# Designing a nanobody against a GTP-binding protein

The target is a GTP-binding protein, possibly a single domain of it.

Target sequence: MSNELDKIIKIDDIEGKVYELDNWKPEQGNQVKKYFNEKILELKRDYNKLVDDFKWNKIIFESEITFVPVIGKTYYLYKKENGKKFMSLIEPSSWSKSIKIKFIGSFMQDSRQKWNLIDTKT

Starting nanobody, numbered sequentially along the chain: EVQLVESGGGLVQPGGSLTLSCAASGFTVSLALNAWYRQAPGKKRELVAAIFPDGNTAVMDSVKGRFTISRDNAKNSVYLQMNSLRAEDTAVYYCARQDARDWGGFSWGQGTLVTVSS

Predicted complex (target, then binder):
Amino acid sequence: MSNELDKIIKIDDIEGKVYELDNWKPEQGNQVKKYFNEKILELKRDYNKLVDDFKWNKIIFESEITFVPVIGKTYYLYKKENGKKFMSLIEPSSWSKSIKIKFIGSFMQDSRQKWNLIDTKT
Amino acid sequence: EVQLVESGGGLVQPGGSLTLSCAASGFTVSLALNAWYRQAPGKKRELVAAIFPDGNTAVMDSVKGRFTISRDNAKNSVYLQMNSLRAEDTAVYYCARQDARDWGGFSWGQGTLVTVSS
Repeated sequence: MSNELDKIIKIDDIEGKVYELDNWKPEQGNQVKKYFNEKILELKRDYNKLVDDFKWNKIIFESEITFVPVIGKTYYLYKKENGKKFMSLIEPSSWSKSIKIKFIGSFMQDSRQKWNLIDTKT
Repeated sequence: EVQLVESGGGLVQPGGSLTLSCAASGFTVSLALNAWYRQAPGKKRELVAAIFPDGNTAVMDSVKGRFTISRDNAKNSVYLQMNSLRAEDTAVYYCARQDARDWGGFSWGQGTLVTVSS
């Protein structure tokens, strides 16, 4: 699945700049080198976060949601045996083990209607 | 406004049967996940059975083989058929619906008491 952000920023361009920065050994610019290292790592982390957020939101908005979410309330994403996903208020611990659904994660919607992952563990 | 009204509870002997009904108004039952919960004295409310919009059901292990959840779309109602009742099934039974369009949470009925005693 193509990510629109991947089309704007090529990851190879970032990795190439990281390599150039790693090989730059200034006699008096070590603090400046550290500054750029930190900023590149922040950019990578932010990019990965953005990609992960989009993937989760695509999954959730394509899942079966038969209710209007309340901002700040925790909801649980499950996968049925047939592969279809649904959101529910029913907690993972409420289901008997024989029930053939798989818990995927717990999520909370923010004021932008963006779903934020809380936890993937029961 | 979504309303859920349970009925059909009562006193029954061990081994007996009851059918609980949940009449829904202000909403279409086939568009939501509907569930039955129960709360026995001194215990936390627990999930008993659920029916999905596609008609598939989930029945918890404690009542599997004895209870069946169903719905009647024409009557906009959800049912819990309880067979082979045991003393441990004594509880207040609640109908719950996840599709509370106004608030996105569970809507609950008032509950109906089922007492199983000889």

All structures and outcomes here come from computation, not experiment.

## The hydrophobic contacts

Would F52Y, in CDR2, be a step backward for this binder?

Result: Yes, predicted binding worsens greatly. F52 rests against the target's K80, F86 and W95, whereas the mutant has no reliable binding pose. Tyrosine adds only a hydroxyl, which may lack room or a hydrogen-bond partner here.

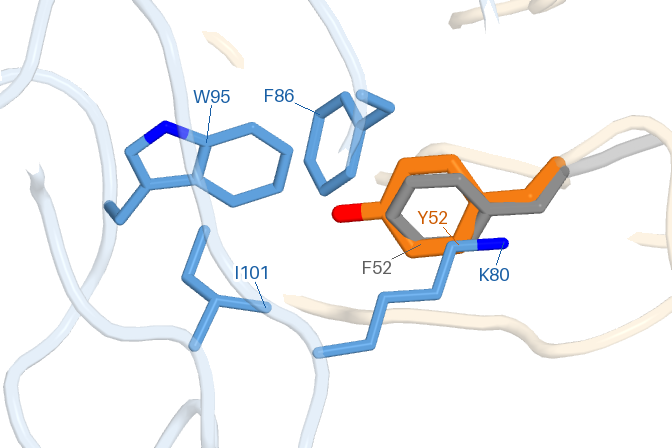
F52Y overlaid on the parent's pose, with the old side chain gray, the new one orange and target K80, F86, W95 and I101 blue. Here and below, any dashes link polar atoms that lie close in one sampled model; the text follows the consensus of the predictions, so the two can differ.

Say we put L33I into CDR1. Gain, loss, or no real change in binding?

Result: A large predicted loss. L33 packs against target I90, but with isoleucine the complex becomes uncertain. Both side chains are hydrophobic and equal in size, so shape probably matters.

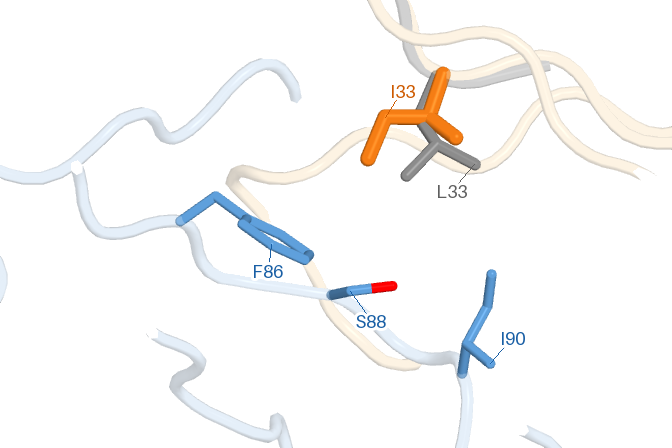
L33I on the parent's pose, with target F86, S88 and I90.

Weaker or stronger: the binder with F52E in CDR2?

Result: Much weaker, by prediction. No convincing pose remains. Glutamate might seem a partner for target K80, but it probably cannot replace a ring against the target's aromatic F86 and W95.

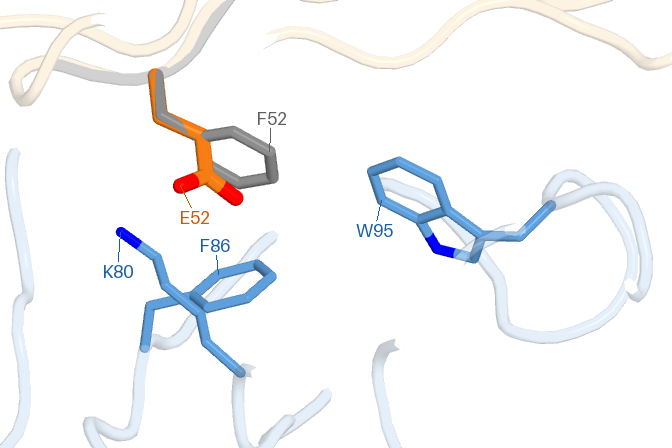
F52E on the parent's pose, with target K80, F86 and W95.

Would F106E, in CDR3, help or hurt the interaction?

Result: It is predicted to hurt badly. F106 lies against target L89 and I90, while the mutant cannot be placed reliably. Burying a charge against these oily side chains is likely costly.

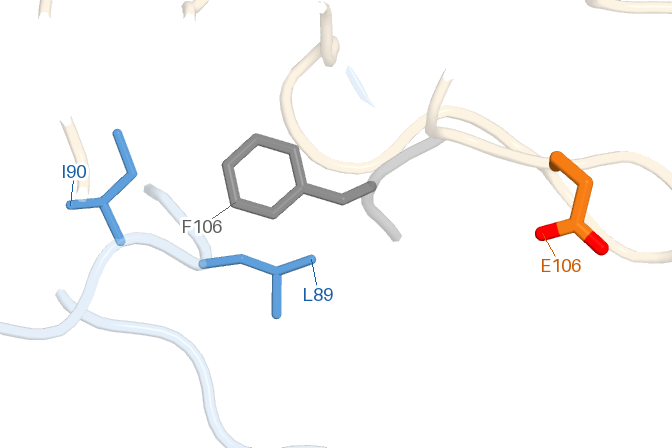
F106E on the parent's pose, with target L89 and I90.

## Across the CDR loops

If CDR3 carried D99G, would binding get stronger?

Result: Yes, predicted binding strengthens, and this mutant becomes the parent. D99 only grazes target T66 and F67; G99 brushes target F67, V68 and L89, and binder W103 now packs against target V70. Shedding a charged side chain may let the loop settle more comfortably.

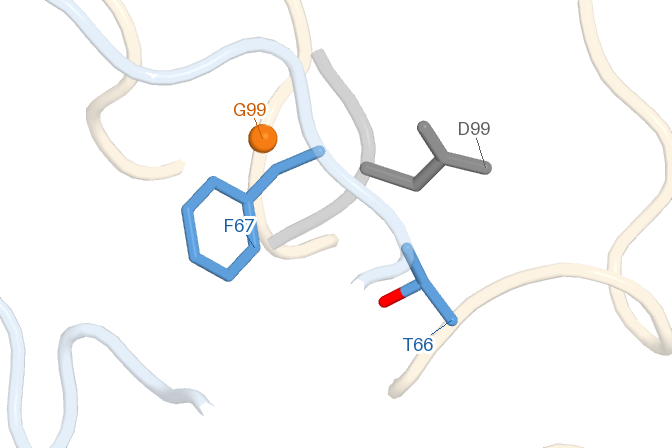
D99G with target T66 and F67.

Would L33Q, in CDR1, be a step backward?

Result: Yes, modelled binding falls sharply. Leucine's contact with target I90 gives way to an uncertain pose, suggesting that a polar amide suits this hydrophobic spot poorly.

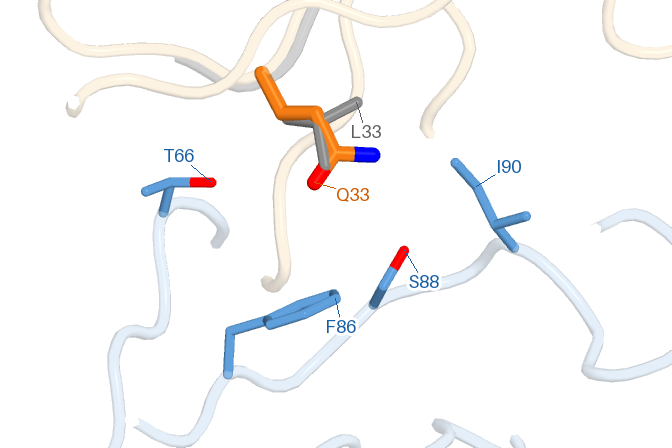
L33Q on the parent's pose, with target T66, F86, S88 and I90.

Say we put V59Y into CDR2. Gain, loss, or no real change?

Result: A heavy predicted loss. V59 hardly reaches target I99, yet the mutant has no dependable pose. So faint a contact does not explain the result.

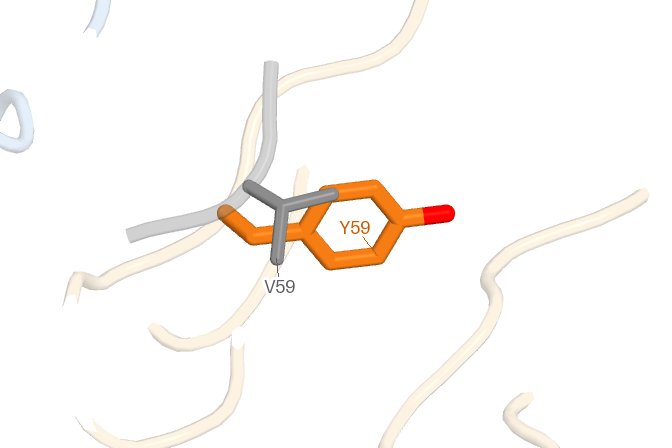
V59Y, with no target residue near enough to draw.

Weaker or stronger: the binder with P53G in CDR2?

Result: Weaker, as computed. P53 sits against target E64, which glycine only skims. New contacts elsewhere do not compensate: binder L47 and A50 pack against target I90 and W95 respectively, and binder K64 hydrogen-bonds to target S98. Proline may supply both packing and useful loop stiffness.

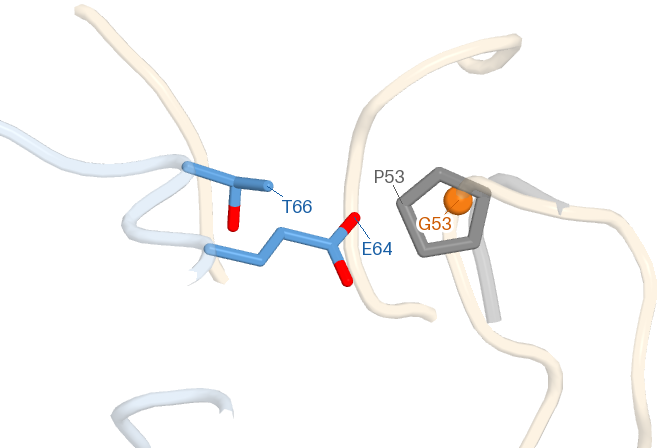
P53G with target E64 and T66.

Would Q98V, in CDR3, help or hurt?

Result: It hurts predicted binding severely. Q98 packs against target F67, S88 and L89, hydrogen-bonding to S88 and the L89 backbone. Valine's side chain cannot make such bonds, which may be why no clear pose emerges.

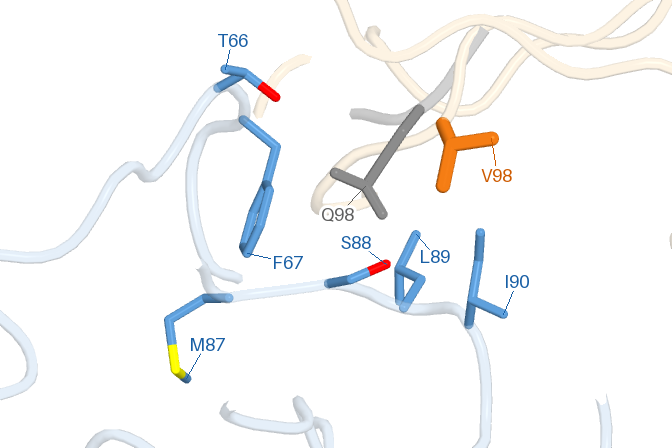
Q98V on the parent's pose, with target F67, S88, L89 and their neighbors.

If CDR3 carried G99S, would binding get stronger?

Result: No, it is expected to weaken instead. G99 lightly touches target F67, V68 and L89, while serine keeps no consistent contact. Since glycine outperforms both aspartate and serine, the loop may need its flexibility or small size.

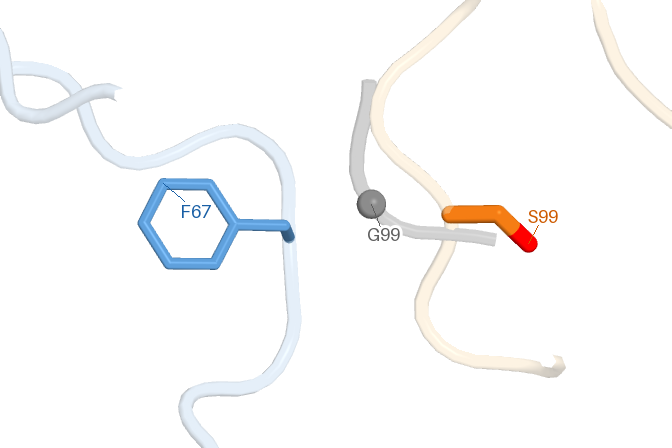
G99S with target F67.

Would L33T, in CDR1, set this binder back?

Result: Yes, predicted binding worsens greatly, and the pose becomes doubtful. Threonine is shorter and more polar than leucine, and probably cannot reproduce its packing against target I90.

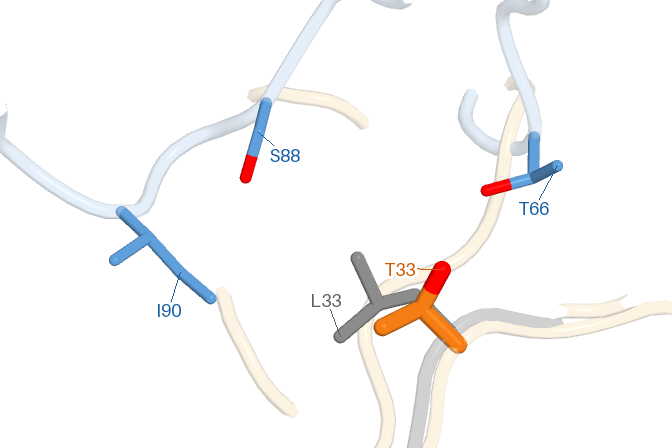
L33T on the parent's pose, with target T66, S88 and I90.

## Along CDR3

Say we introduced G105W. Gain, loss, or no real change?

Result: A large computed loss. G105 just brushes target K73 and L89, and the mutant finds no trustworthy pose. A light contact need not mean spare room: tryptophan may crowd the target or distort the loop.

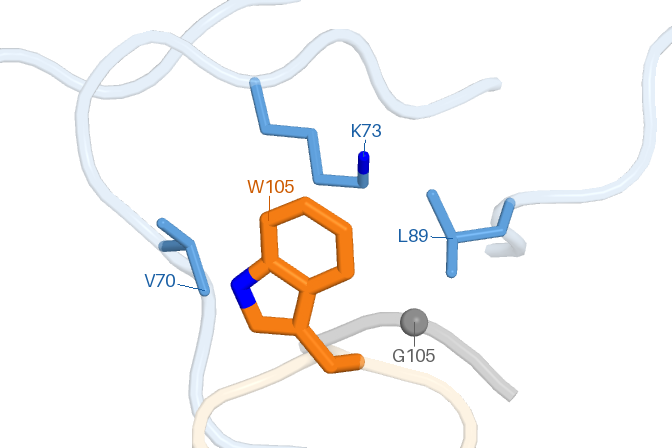
G105W with target V70, K73 and L89.

Weaker or stronger: the binder with Q98Y?

Result: Far weaker, by prediction. The parent's hydrogen bonds to target S88 and the L89 backbone give way to an unreliable complex. A bulky ring probably cannot put its hydroxyl where glutamine puts its amide.

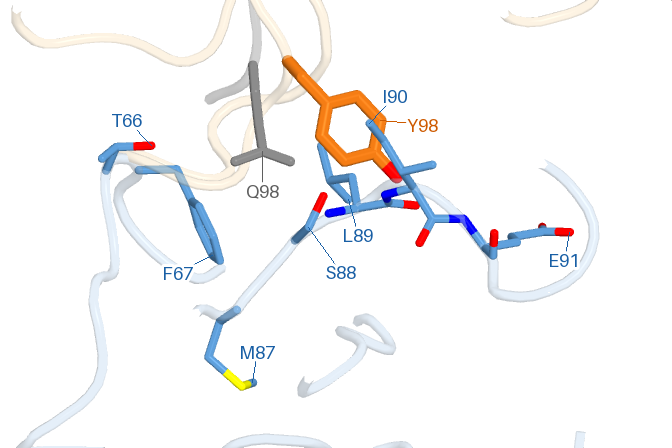
Q98Y on the parent's pose, with target F67, S88, L89 and their neighbors.

Would G104K help or hurt the interaction?

Result: It hurts modelled binding. G104 grazes target V68, V70, K73, Y75 and L89; lysine grazes only V70 and K73, and binder W103 loses its packing against V70. Added bulk, or a positive charge near target K73, may displace the loop.

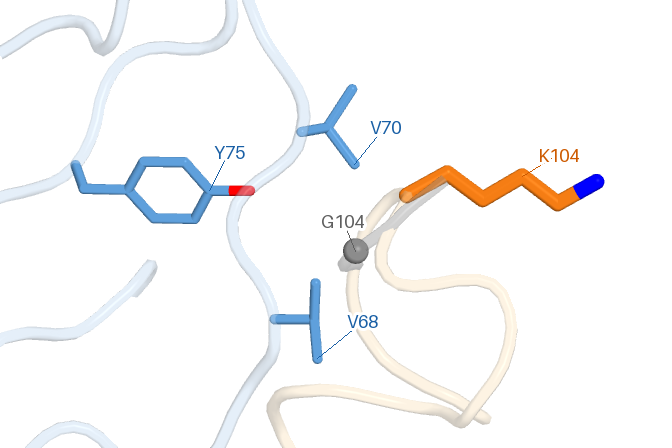
G104K with target V68, V70 and Y75.

## Around the target's K80 and S88

If CDR2 carried N56D, would binding get stronger?

Result: Yes, it is predicted to strengthen, and N56D joins D99G in the parent. N56 has no lasting target contact, whereas D56 forms a salt bridge with target K80, already the partner of binder D54. Binder F52 trades target W95 for I101, and binder W103 stops packing against target V70. The added charge pairing plausibly outweighs the lost contacts.

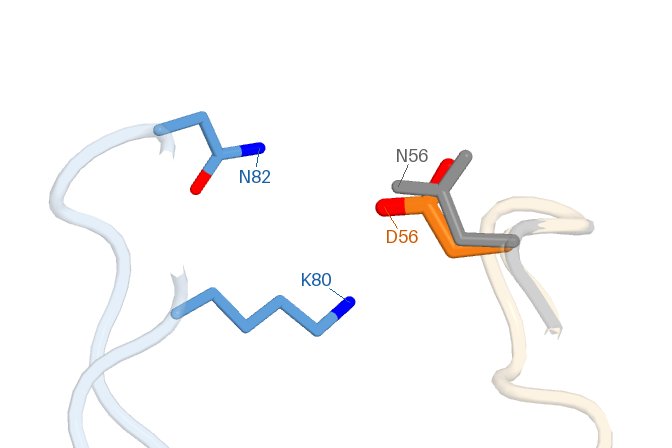
N56D with target K80 and N82.

Would Q98D, in CDR3, be a step backward?

Result: No, a predicted step forward, and the parent takes on Q98D. Aspartate keeps the hydrogen bonds to target S88 and the L89 backbone and still packs against S88, though no longer against F67 or L89. Binder L33 shifts from target I90 to F86, and binder A100 loses its packing against target V68. The contacts alone do not explain the gain, but a short, charged side chain may accept those hydrogen bonds better.

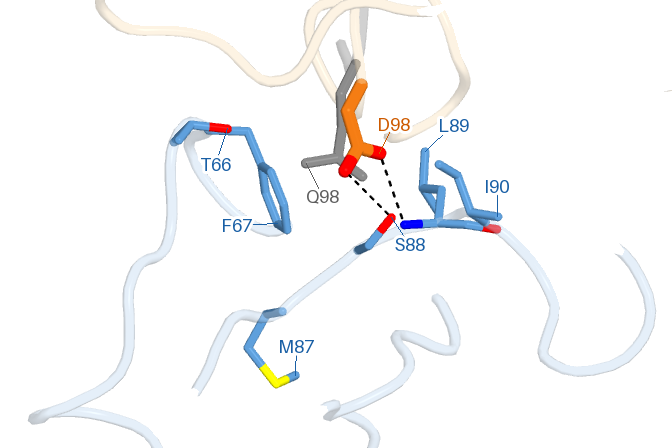
Q98D with target F67, S88, L89 and their neighbors.

## Along CDR1

Say we introduced L31R. Gain, loss, or no real change?

Result: No real change in predicted binding, so the parent keeps L31. Leucine and arginine alike scarcely reach target T66, suggesting that this side chain contributes little.

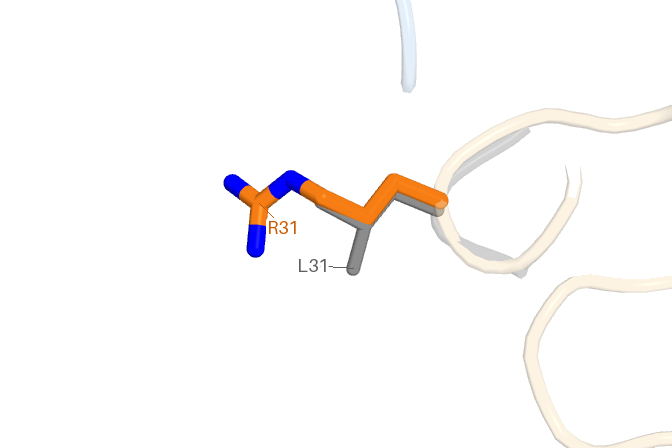
L31R, with no target residue near enough to draw.

Weaker or stronger: the binder with L33Y?

Result: Much weaker, as modelled. In this parent L33 rests against target F86, but the mutant has no credible pose. Although two aromatic rings can stack, tyrosine is probably too large for this space.

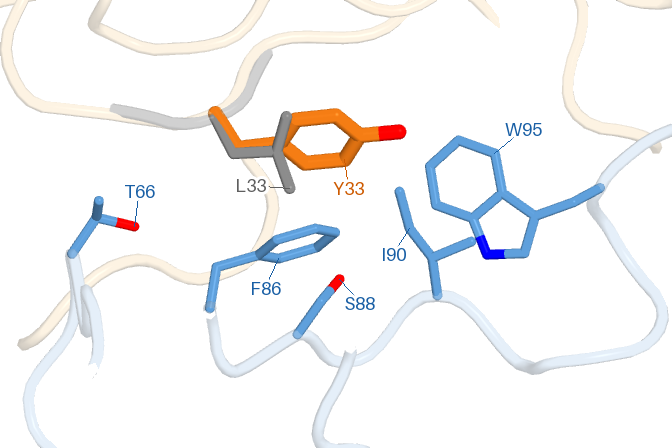
L33Y on the parent's pose, with target T66, F86, S88, I90 and W95.

## What the target wants from a binder

The best design carries N56D, Q98D and D99G. It is predicted to bind far better than the starting nanobody, and its interface is modelled with confidence.

Final sequence: EVQLVESGGGLVQPGGSLTLSCAASGFTVSLALNAWYRQAPGKKRELVAAIFPDGDTAVMDSVKGRFTISRDNAKNSVYLQMNSLRAEDTAVYYCARDGARDWGGFSWGQGTLVTVSS

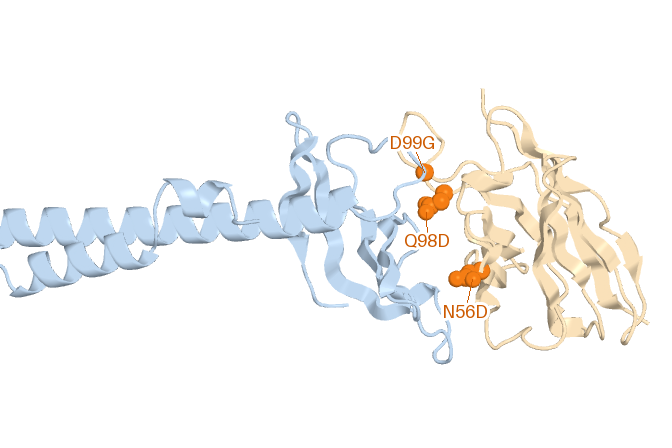
The whole final complex, with the target pale blue, the binder pale orange and the side chains that differ from the start as orange spheres.

The predictions favor well-fitted hydrophobic side chains on the binder: leucine at 33 against target F86 or I90, phenylalanine at 52 against target K80, F86 and I101, and phenylalanine at 106 against target L89 and I90. Binder L47, A58, M60 and D61 also engage the target stretch from S94 to I99, although no mutant tests them.

They favor aspartate where it has a specific partner: at binder positions 54 and 56 beside target K80, and at 98 beside target S88 and the L89 backbone. They also favor proline at binder position 53 and glycine at 99, 104 and 105, probably for loop shape and clearance.

The changes they disfavor in the binder are a negative charge at 52 or 106, an added hydroxyl at 52, valine or tyrosine at 98, tyrosine at 59, and side chains in place of those CDR3 glycines. At 33, every replacement tried, even isoleucine, is predicted to bind far worse than leucine.